The target was a bacterial DUF1585 domain-containing protein, possibly just one domain of it. Its binding site was mostly helical, a patch of aromatic and aliphatic side chains with lysines and arginines among them.

Target sequence: MDDTELKGVEGLRDYLTQQRKDDFLRQFCKKLLGYALGREVQLSDKPLIDEMIQGLKENQYQVNDAIIRIVTSKQFRYIRGRDLIVQD

Starting design, a 90-residue minibinder: SNPPSSSALSPAEAARRAEIIRQLREVKKRLRRKLERNPGNPEIRRRTRALIGIADDLIDFMEENPDEPLTVMQLGMIEFFLELAAEVLQ

Here is the predicted structure of the unmutated complex.
């Protein structure tokens, strides 16, 4: 019975630690995208930022994965104005 | 020597952390000078300001959590940033 409350304290600490790591990763991805696009990120960029974060988590946090997602994105290719790739 | 005085950090982790902050501050200072030296180039200025922003965010995050060791994720991303900044500052 009381063991559940002890796990609750540890659970809260783990949650806050993971949230800080996720916030850091999100801030890094947002700024990296803003650097690549040359503009402040917008609400419409959230799906790409979410994909960058998830891809990093799935690919051992290799920043190259996030770079590939940026350079293949619609917003990046629009700025470059080259090599349009057919999308669905 | 091995002073176990840091709360959550080993001496090696604390030293690496301090060195990273020092490098980020040095990079930020040089990026500010690059910005000052390029008043008429909007592309250089825009990219330089973005890198200054990343350096600020990294320093702020590390200073908000001074007793936490850096994760493999954070170290890899910091290393990537420092390499990118070094290329820009050549």
């Amino acid at each position: 019975m009381d063991d559940t409350e002890l796990k609750g304290v540890e659970g809260l600490r783990d949650y806050l630690t993971q949230q800080r790591k996720d916030d850091f990763l999100r801030q890094f991805c947002k700024k990296l995208l803003g650097y690549a696009l040359g503009r402040e990120v917008q609400l419409s960029d959230k799906p790409l930022i979410d994909e960058m974060i998830q891809g990093l988590k799935e690919n051992q946090y290799q920043v190259n994965d996030a770079i590939i997602r940026i350079v293949t994105s619609k917003q990046f290719r629009y700025i470059r104005g080259r090599d349009l790739i057919v999308q669905d | 020597s091995n002073p176990p005085s840091s709360s959550a950090l080993s001496p090696a982790e604390a030293a690496r952390r301090a060195e990273i902050i020092r490098q980020l501050r040095e990079v930020k200072k040089r990026l500010r000078r690059k910005l000052e030296r390029n008043p008429g180039n909007p592309e250089i200025r825009r990219r330089t300001r973005a890198l200054i922003g990343i350096a600020d965010d990294l320093i702020d995050f590390m200073e908000e959590n001074p007793d936490e060791p850096l994760t493999v994720m954070q170290l890899g991303m910091i290393e990537f940033f420092l390499e990118l900044a070094a290329e820009v500052l050549q």

The binder's second helix lay against the target's Phe24, Phe28, Lys31 and Tyr35, while its third reached Leu25, Tyr61, Val63 and Ile67. All structures and binding outcomes here were computed, and none was checked by experiment. Each design was compared with the best so far, called the reference.

The first design put tyrosine in place of the binder's Met77 and ranked far better than the start. From the third helix, methionine had touched the target's Leu25 and Phe28. Tyrosine kept both, added Phe24, Tyr61 and Val63, and hydrogen-bonded to the backbone of Tyr61. The ring probably filled this hydrophobic patch more completely, and the design became the reference.

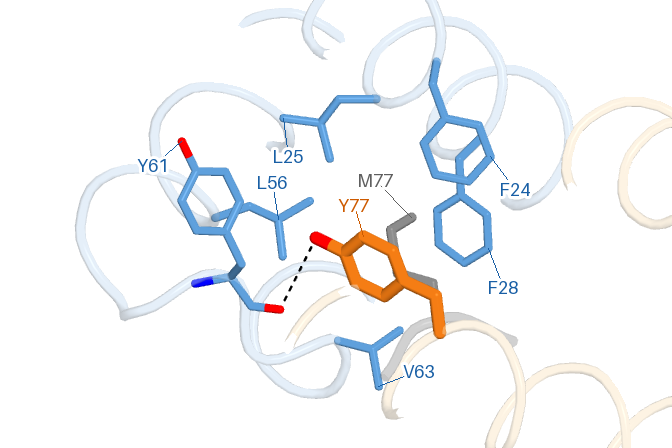
Tyrosine (orange) in place of Met77 (gray), with target residues including Phe24, Phe28 and Tyr61 in blue. Dashes in these pictures mark polar contacts in a single prediction; the text follows the consensus of the predictions, so the two can differ.

Valine in place of Leu58 was predicted to diminish binding and was dropped. Leucine had rested against the target's Phe24 from the second helix, whereas valine, one carbon shorter, hardly reached the ring.

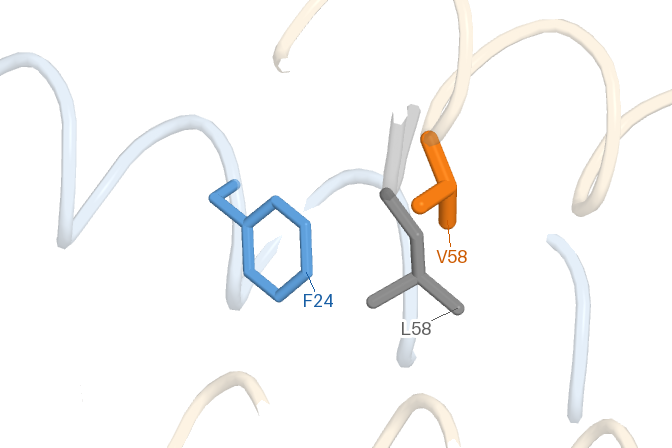
Valine in place of Leu58, beside the target's Phe24.

With methionine in place of Arg47 and valine in place of Asp57, the next design scored far below the reference. Arg47 had hydrogen-bonded to the backbone of the target's Tyr35, and Asp57 had formed a salt bridge with its Lys31. Neither nonpolar replacement could supply those interactions, but the binder could not be placed reliably, and either substitution might have been responsible.

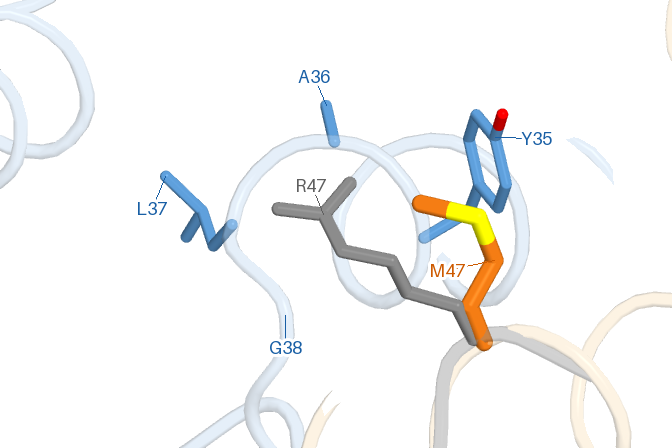
Methionine in place of Arg47, overlaid on the earlier pose near the target's Tyr35 and Gly38.

Isoleucine in place of Arg46, with methionine back in place of Tyr77, ranked better and became the reference. Isoleucine met the same target loop residues as arginine, Gly38 and Arg39, while methionine gave up tyrosine's hydrogen bond and its contacts with Tyr61 and Val63. This design differed from the start only by Ile46, so isoleucine was the favorable change in that comparison. Removing a positive charge beside the target's Arg39 may have helped.

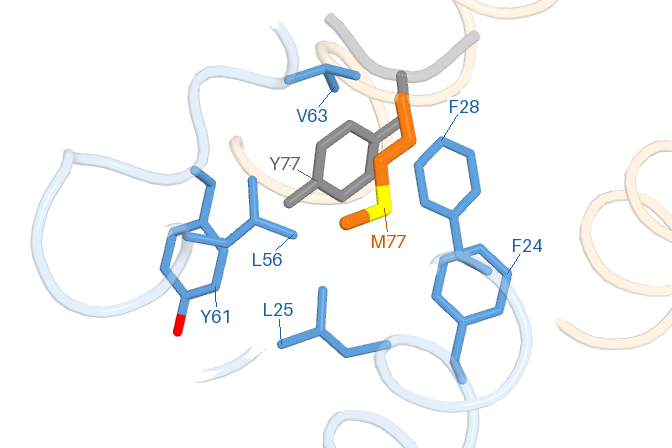
Methionine in place of Tyr77, among the target's Phe24, Leu25, Phe28 and Tyr61.

Methionine in place of Ala50 and valine in place of Ile54 were together predicted to be severely damaging, and neither was kept. Ala50 had sat against the target's Tyr35, and Ile54 against Phe28 and Lys31. Added bulk at one position or lost reach at the other could have spoiled the fit, though no dependable binding arrangement emerged to show which.

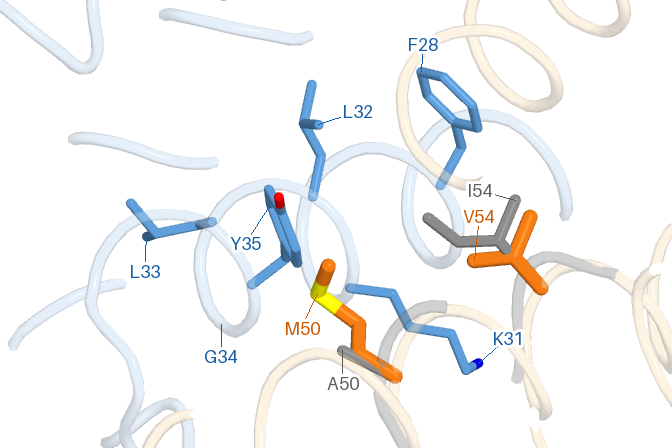
Methionine in place of Ala50 and valine in place of Ile54, overlaid on the earlier pose by the target's Phe28, Lys31 and Tyr35.

Arginine in place of Ile46, paired with leucine in place of Met77, ranked about level with the reference, which stayed. Arginine only grazed the target's Gly38 and Arg39, and leucine covered Phe24, Leu25 and Phe28 as methionine had. Leucine may have offset the loss of isoleucine, but the contacts did not show how.

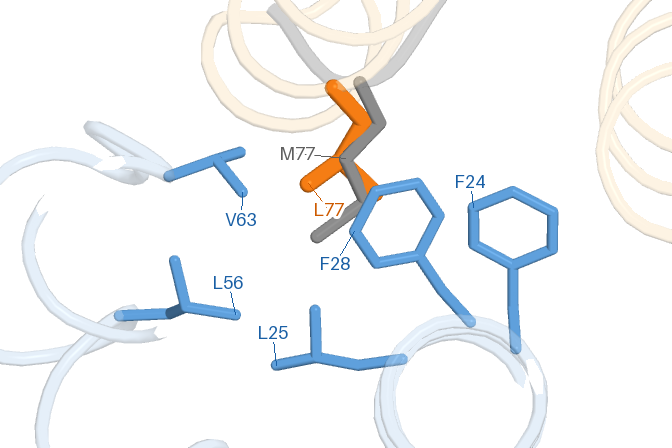
Leucine in place of Met77, facing the target's Phe24, Leu25 and Phe28.

A design with histidine in place of Met73 was predicted to bind much more weakly and was set aside. This third-helix methionine had spanned the target's Lys21 and Tyr61, but histidine touched only Tyr61. The binder also shifted, separating its Asp57 and Phe61 from the target's Phe24, and its Phe80 from Leu32. A polar ring seemed a poor stand-in for a flexible, nonpolar chain.

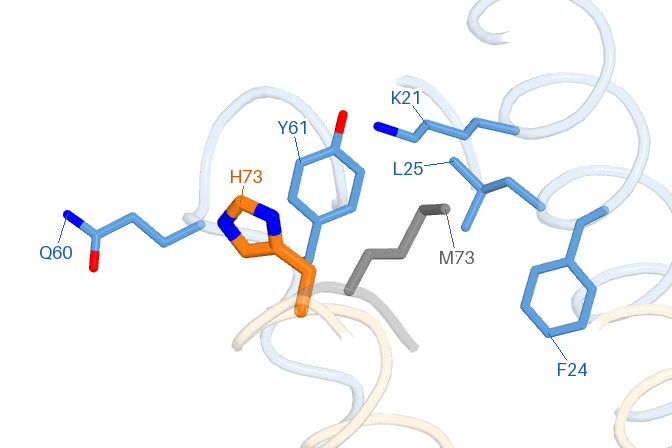
Histidine in place of Met73, near the target's Lys21 and Tyr61.

Threonine in place of Asn65 scored above the reference and was carried forward. In the loop after the second helix, asparagine had only brushed the target's Arg20, and threonine made no lasting contact. Elsewhere, the binder's Ala50 gained contact with Lys31, and its Arg47 lost a hydrogen bond to the backbone of the target's Ala36. These changes did not clearly explain the gain.

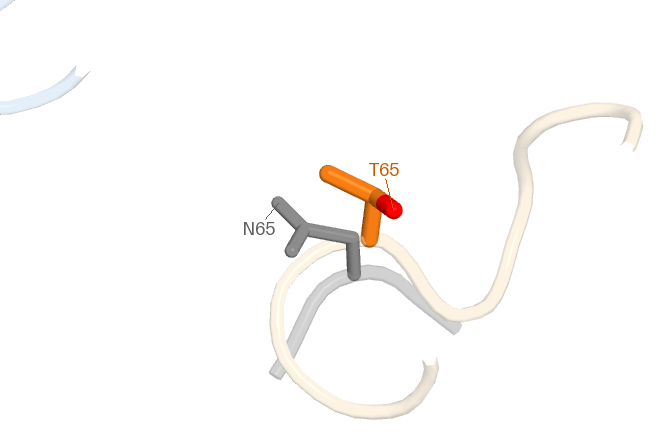
Threonine in place of Asn65, with the old binder overlaid on the new pose and no target residue close enough to draw.

Histidine in place of Met73, now alongside Thr65, again ranked far worse. In the reference, methionine touched the target's Lys21, Phe24, Leu25 and Tyr61. With histidine, the binder had no reliable placement, which strengthened the case for Met73 as a hydrophobic anchor.

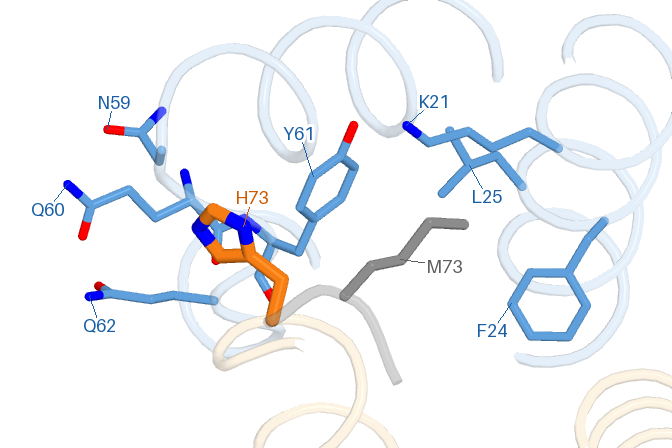
Histidine in place of Met73, overlaid on the earlier pose among the target's Lys21, Phe24, Leu25 and Tyr61.

Tyrosine in place of Glu64 was predicted to be tolerated, leaving the reference unchanged. At the end of the second helix, either side chain lay against the target's Arg20. The binder's Met77 picked up contacts with Leu56 and Tyr61, without apparent benefit.

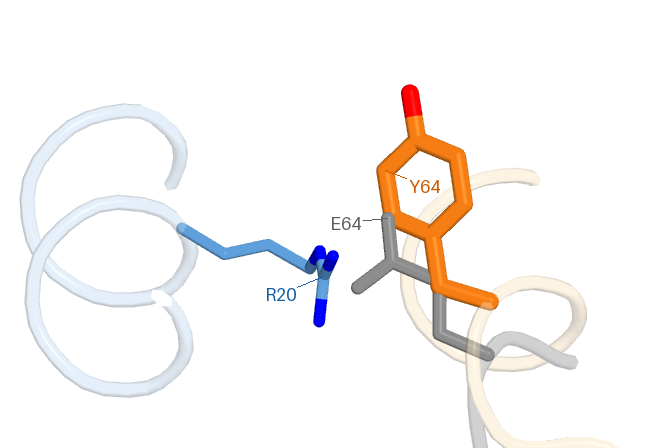
Tyrosine in place of Glu64, next to the target's Arg20.

Asparagine in place of Ala50, combined with serine in place of Leu58, was predicted to boost binding, and both entered the reference. Asparagine retained the target's Lys31 and Tyr35 and also reached Gly34, while serine largely let go of Phe24. On the third helix, Met77 gained the target's Tyr61 and Phe81 gained Phe28, although Phe80 lost Leu32. Since shortening residue 58 to valine had hurt, asparagine was a plausible source of the gain, but neither substitution was tested alone.

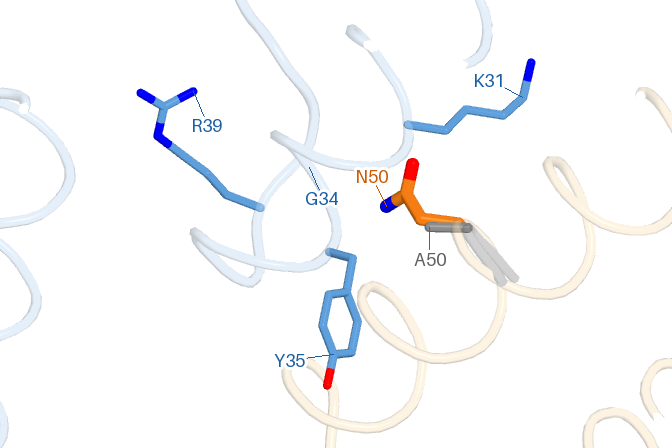
Asparagine in place of Ala50, by the target's Lys31, Gly34 and Tyr35.

Tyrosine in place of Phe80 scored about the same as the reference and was not adopted. The ring still lay on the target's Val63 and Ile67, and its hydroxyl added a hydrogen bond to Asn64. That bond may only have repaid the cost of taking the hydroxyl out of water.

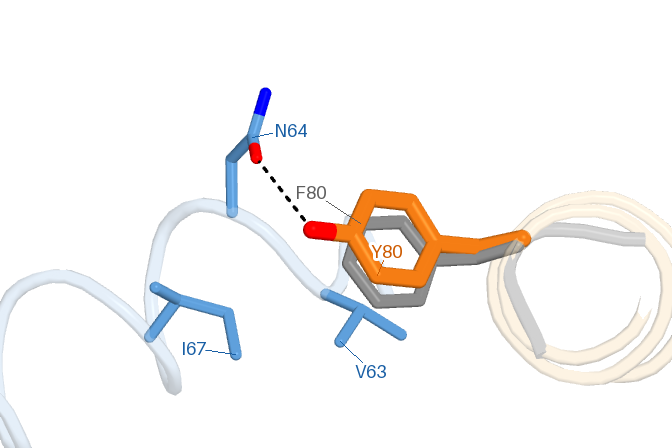
Tyrosine in place of Phe80, with the target's Val63, Asn64 and Ile67.

Glutamine in place of Asn50 left predicted binding essentially unchanged, so asparagine stayed. Both amides touched the target's Lys31, Gly34 and Tyr35, suggesting room for the extra carbon but no reward for it.

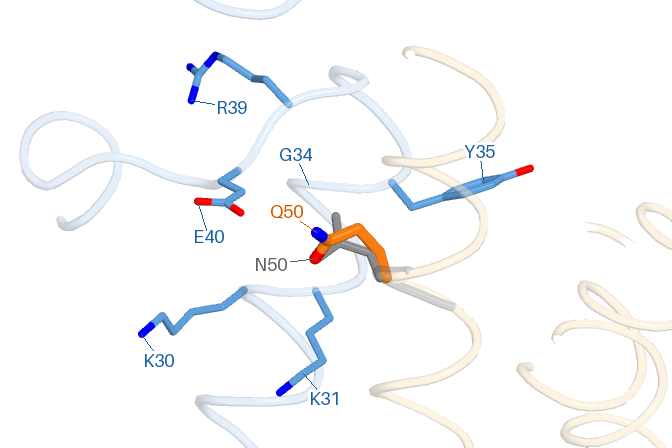
Glutamine in place of Asn50, near the target's Lys31, Gly34 and Tyr35.

Tyrosine in place of Asp57, together with aspartate in place of Ser58, ranked far worse. Tyrosine touched the target's Phe24 and Gln27 but forfeited the salt bridge to Lys31, while aspartate put a charge at the edge of the nonpolar Phe24. The binder's Met77 and Phe81 also lost Tyr61 and Phe28, respectively. Both substitutions could have contributed, and both were discarded.

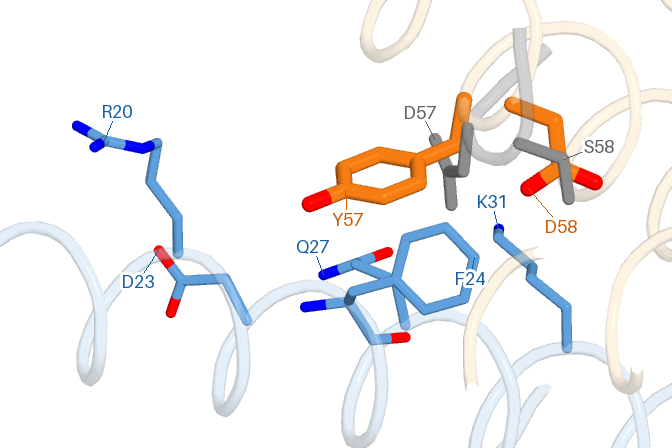
Tyrosine in place of Asp57 and aspartate in place of Ser58, by the target's Phe24, Gln27 and Lys31.

With serine in place of Glu43 and phenylalanine in place of Asp57, the binder was predicted to bind more weakly than the reference. Serine lost only a glancing contact with the target's Gly38. Phenylalanine spread over Phe24, Gln27, Phe28 and Lys31, but the salt bridge was gone, and the binder's Phe61 lost Lys21. Every design that replaced Asp57 fared worse, suggesting that its charge mattered, though each carried a second substitution.

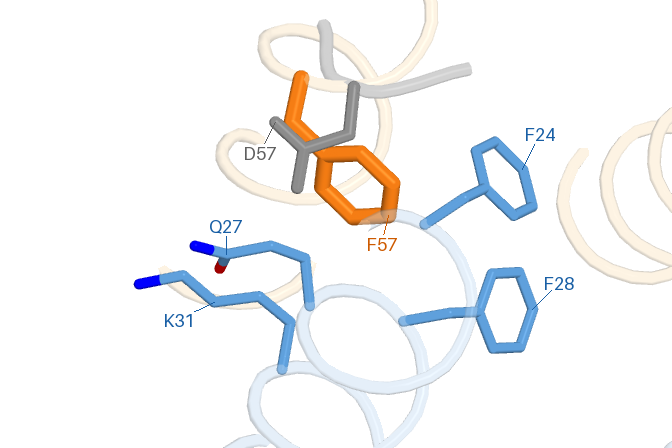
Phenylalanine in place of Asp57, among the target's Phe24, Gln27, Phe28 and Lys31.

Lysine in place of Leu51 and phenylalanine in place of Leu84 scored below the reference. Both leucines had leaned on the target's Tyr35. Lysine still did, but phenylalanine found no stable contact, and the binder's Val88 also lost Tyr35. Meanwhile, the binder's Arg47 came near the target's Arg80. Poorer cover for the tyrosine and repulsion between like charges were both possible causes.

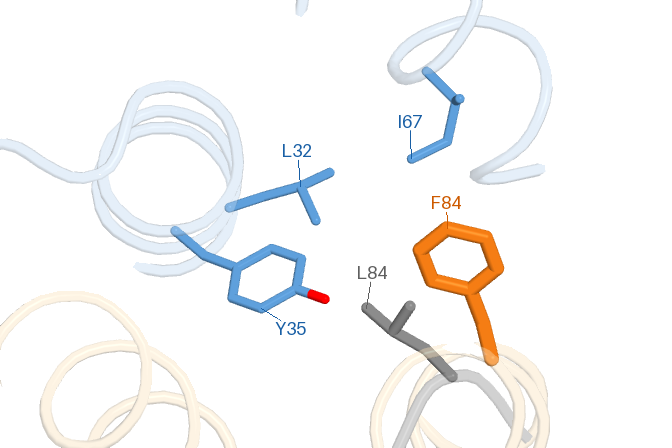
Phenylalanine in place of Leu84, with the target's Leu32, Tyr35 and Ile67.

The best design overall therefore carried isoleucine in place of Arg46, asparagine in place of Ala50, serine in place of Leu58 and threonine in place of Asn65. It ranked far better than the start, and its interface was predicted with confidence.

Final sequence: SNPPSSSALSPAEAARRAEIIRQLREVKKRLRRKLERNPGNPEIRIRTRNLIGIADDSIDFMEETPDEPLTVMQLGMIEFFLELAAEVLQ

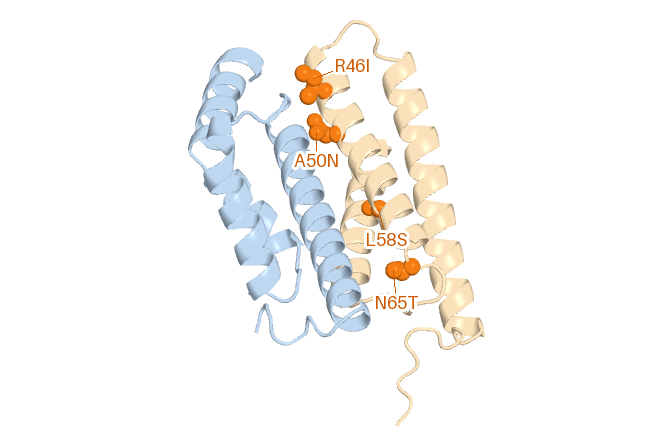
The final complex, with the target pale blue, the binder pale orange and side chains that differ from the start as orange spheres.

For this target, the predictions favored two helices presenting a largely hydrophobic face. On the binder's third helix, that meant methionine at 73, methionine, leucine or tyrosine at 77 over the target's Phe24, Leu25 and Phe28, and an aromatic ring at 80. On the second, it meant isoleucine at 46 when 77 was methionine, an amide at 50 alongside serine at 58, Ile54 against the target's Phe28, and Asp57 paired with its Lys31. The binder's Leu51 and Leu84 were best left around the target's Tyr35, and threonine was preferred at loop position 65. The predictions argued against histidine at 73, valine at 58 and, on the evidence of paired substitutions, trading the salt bridge at 57 for more nonpolar contact.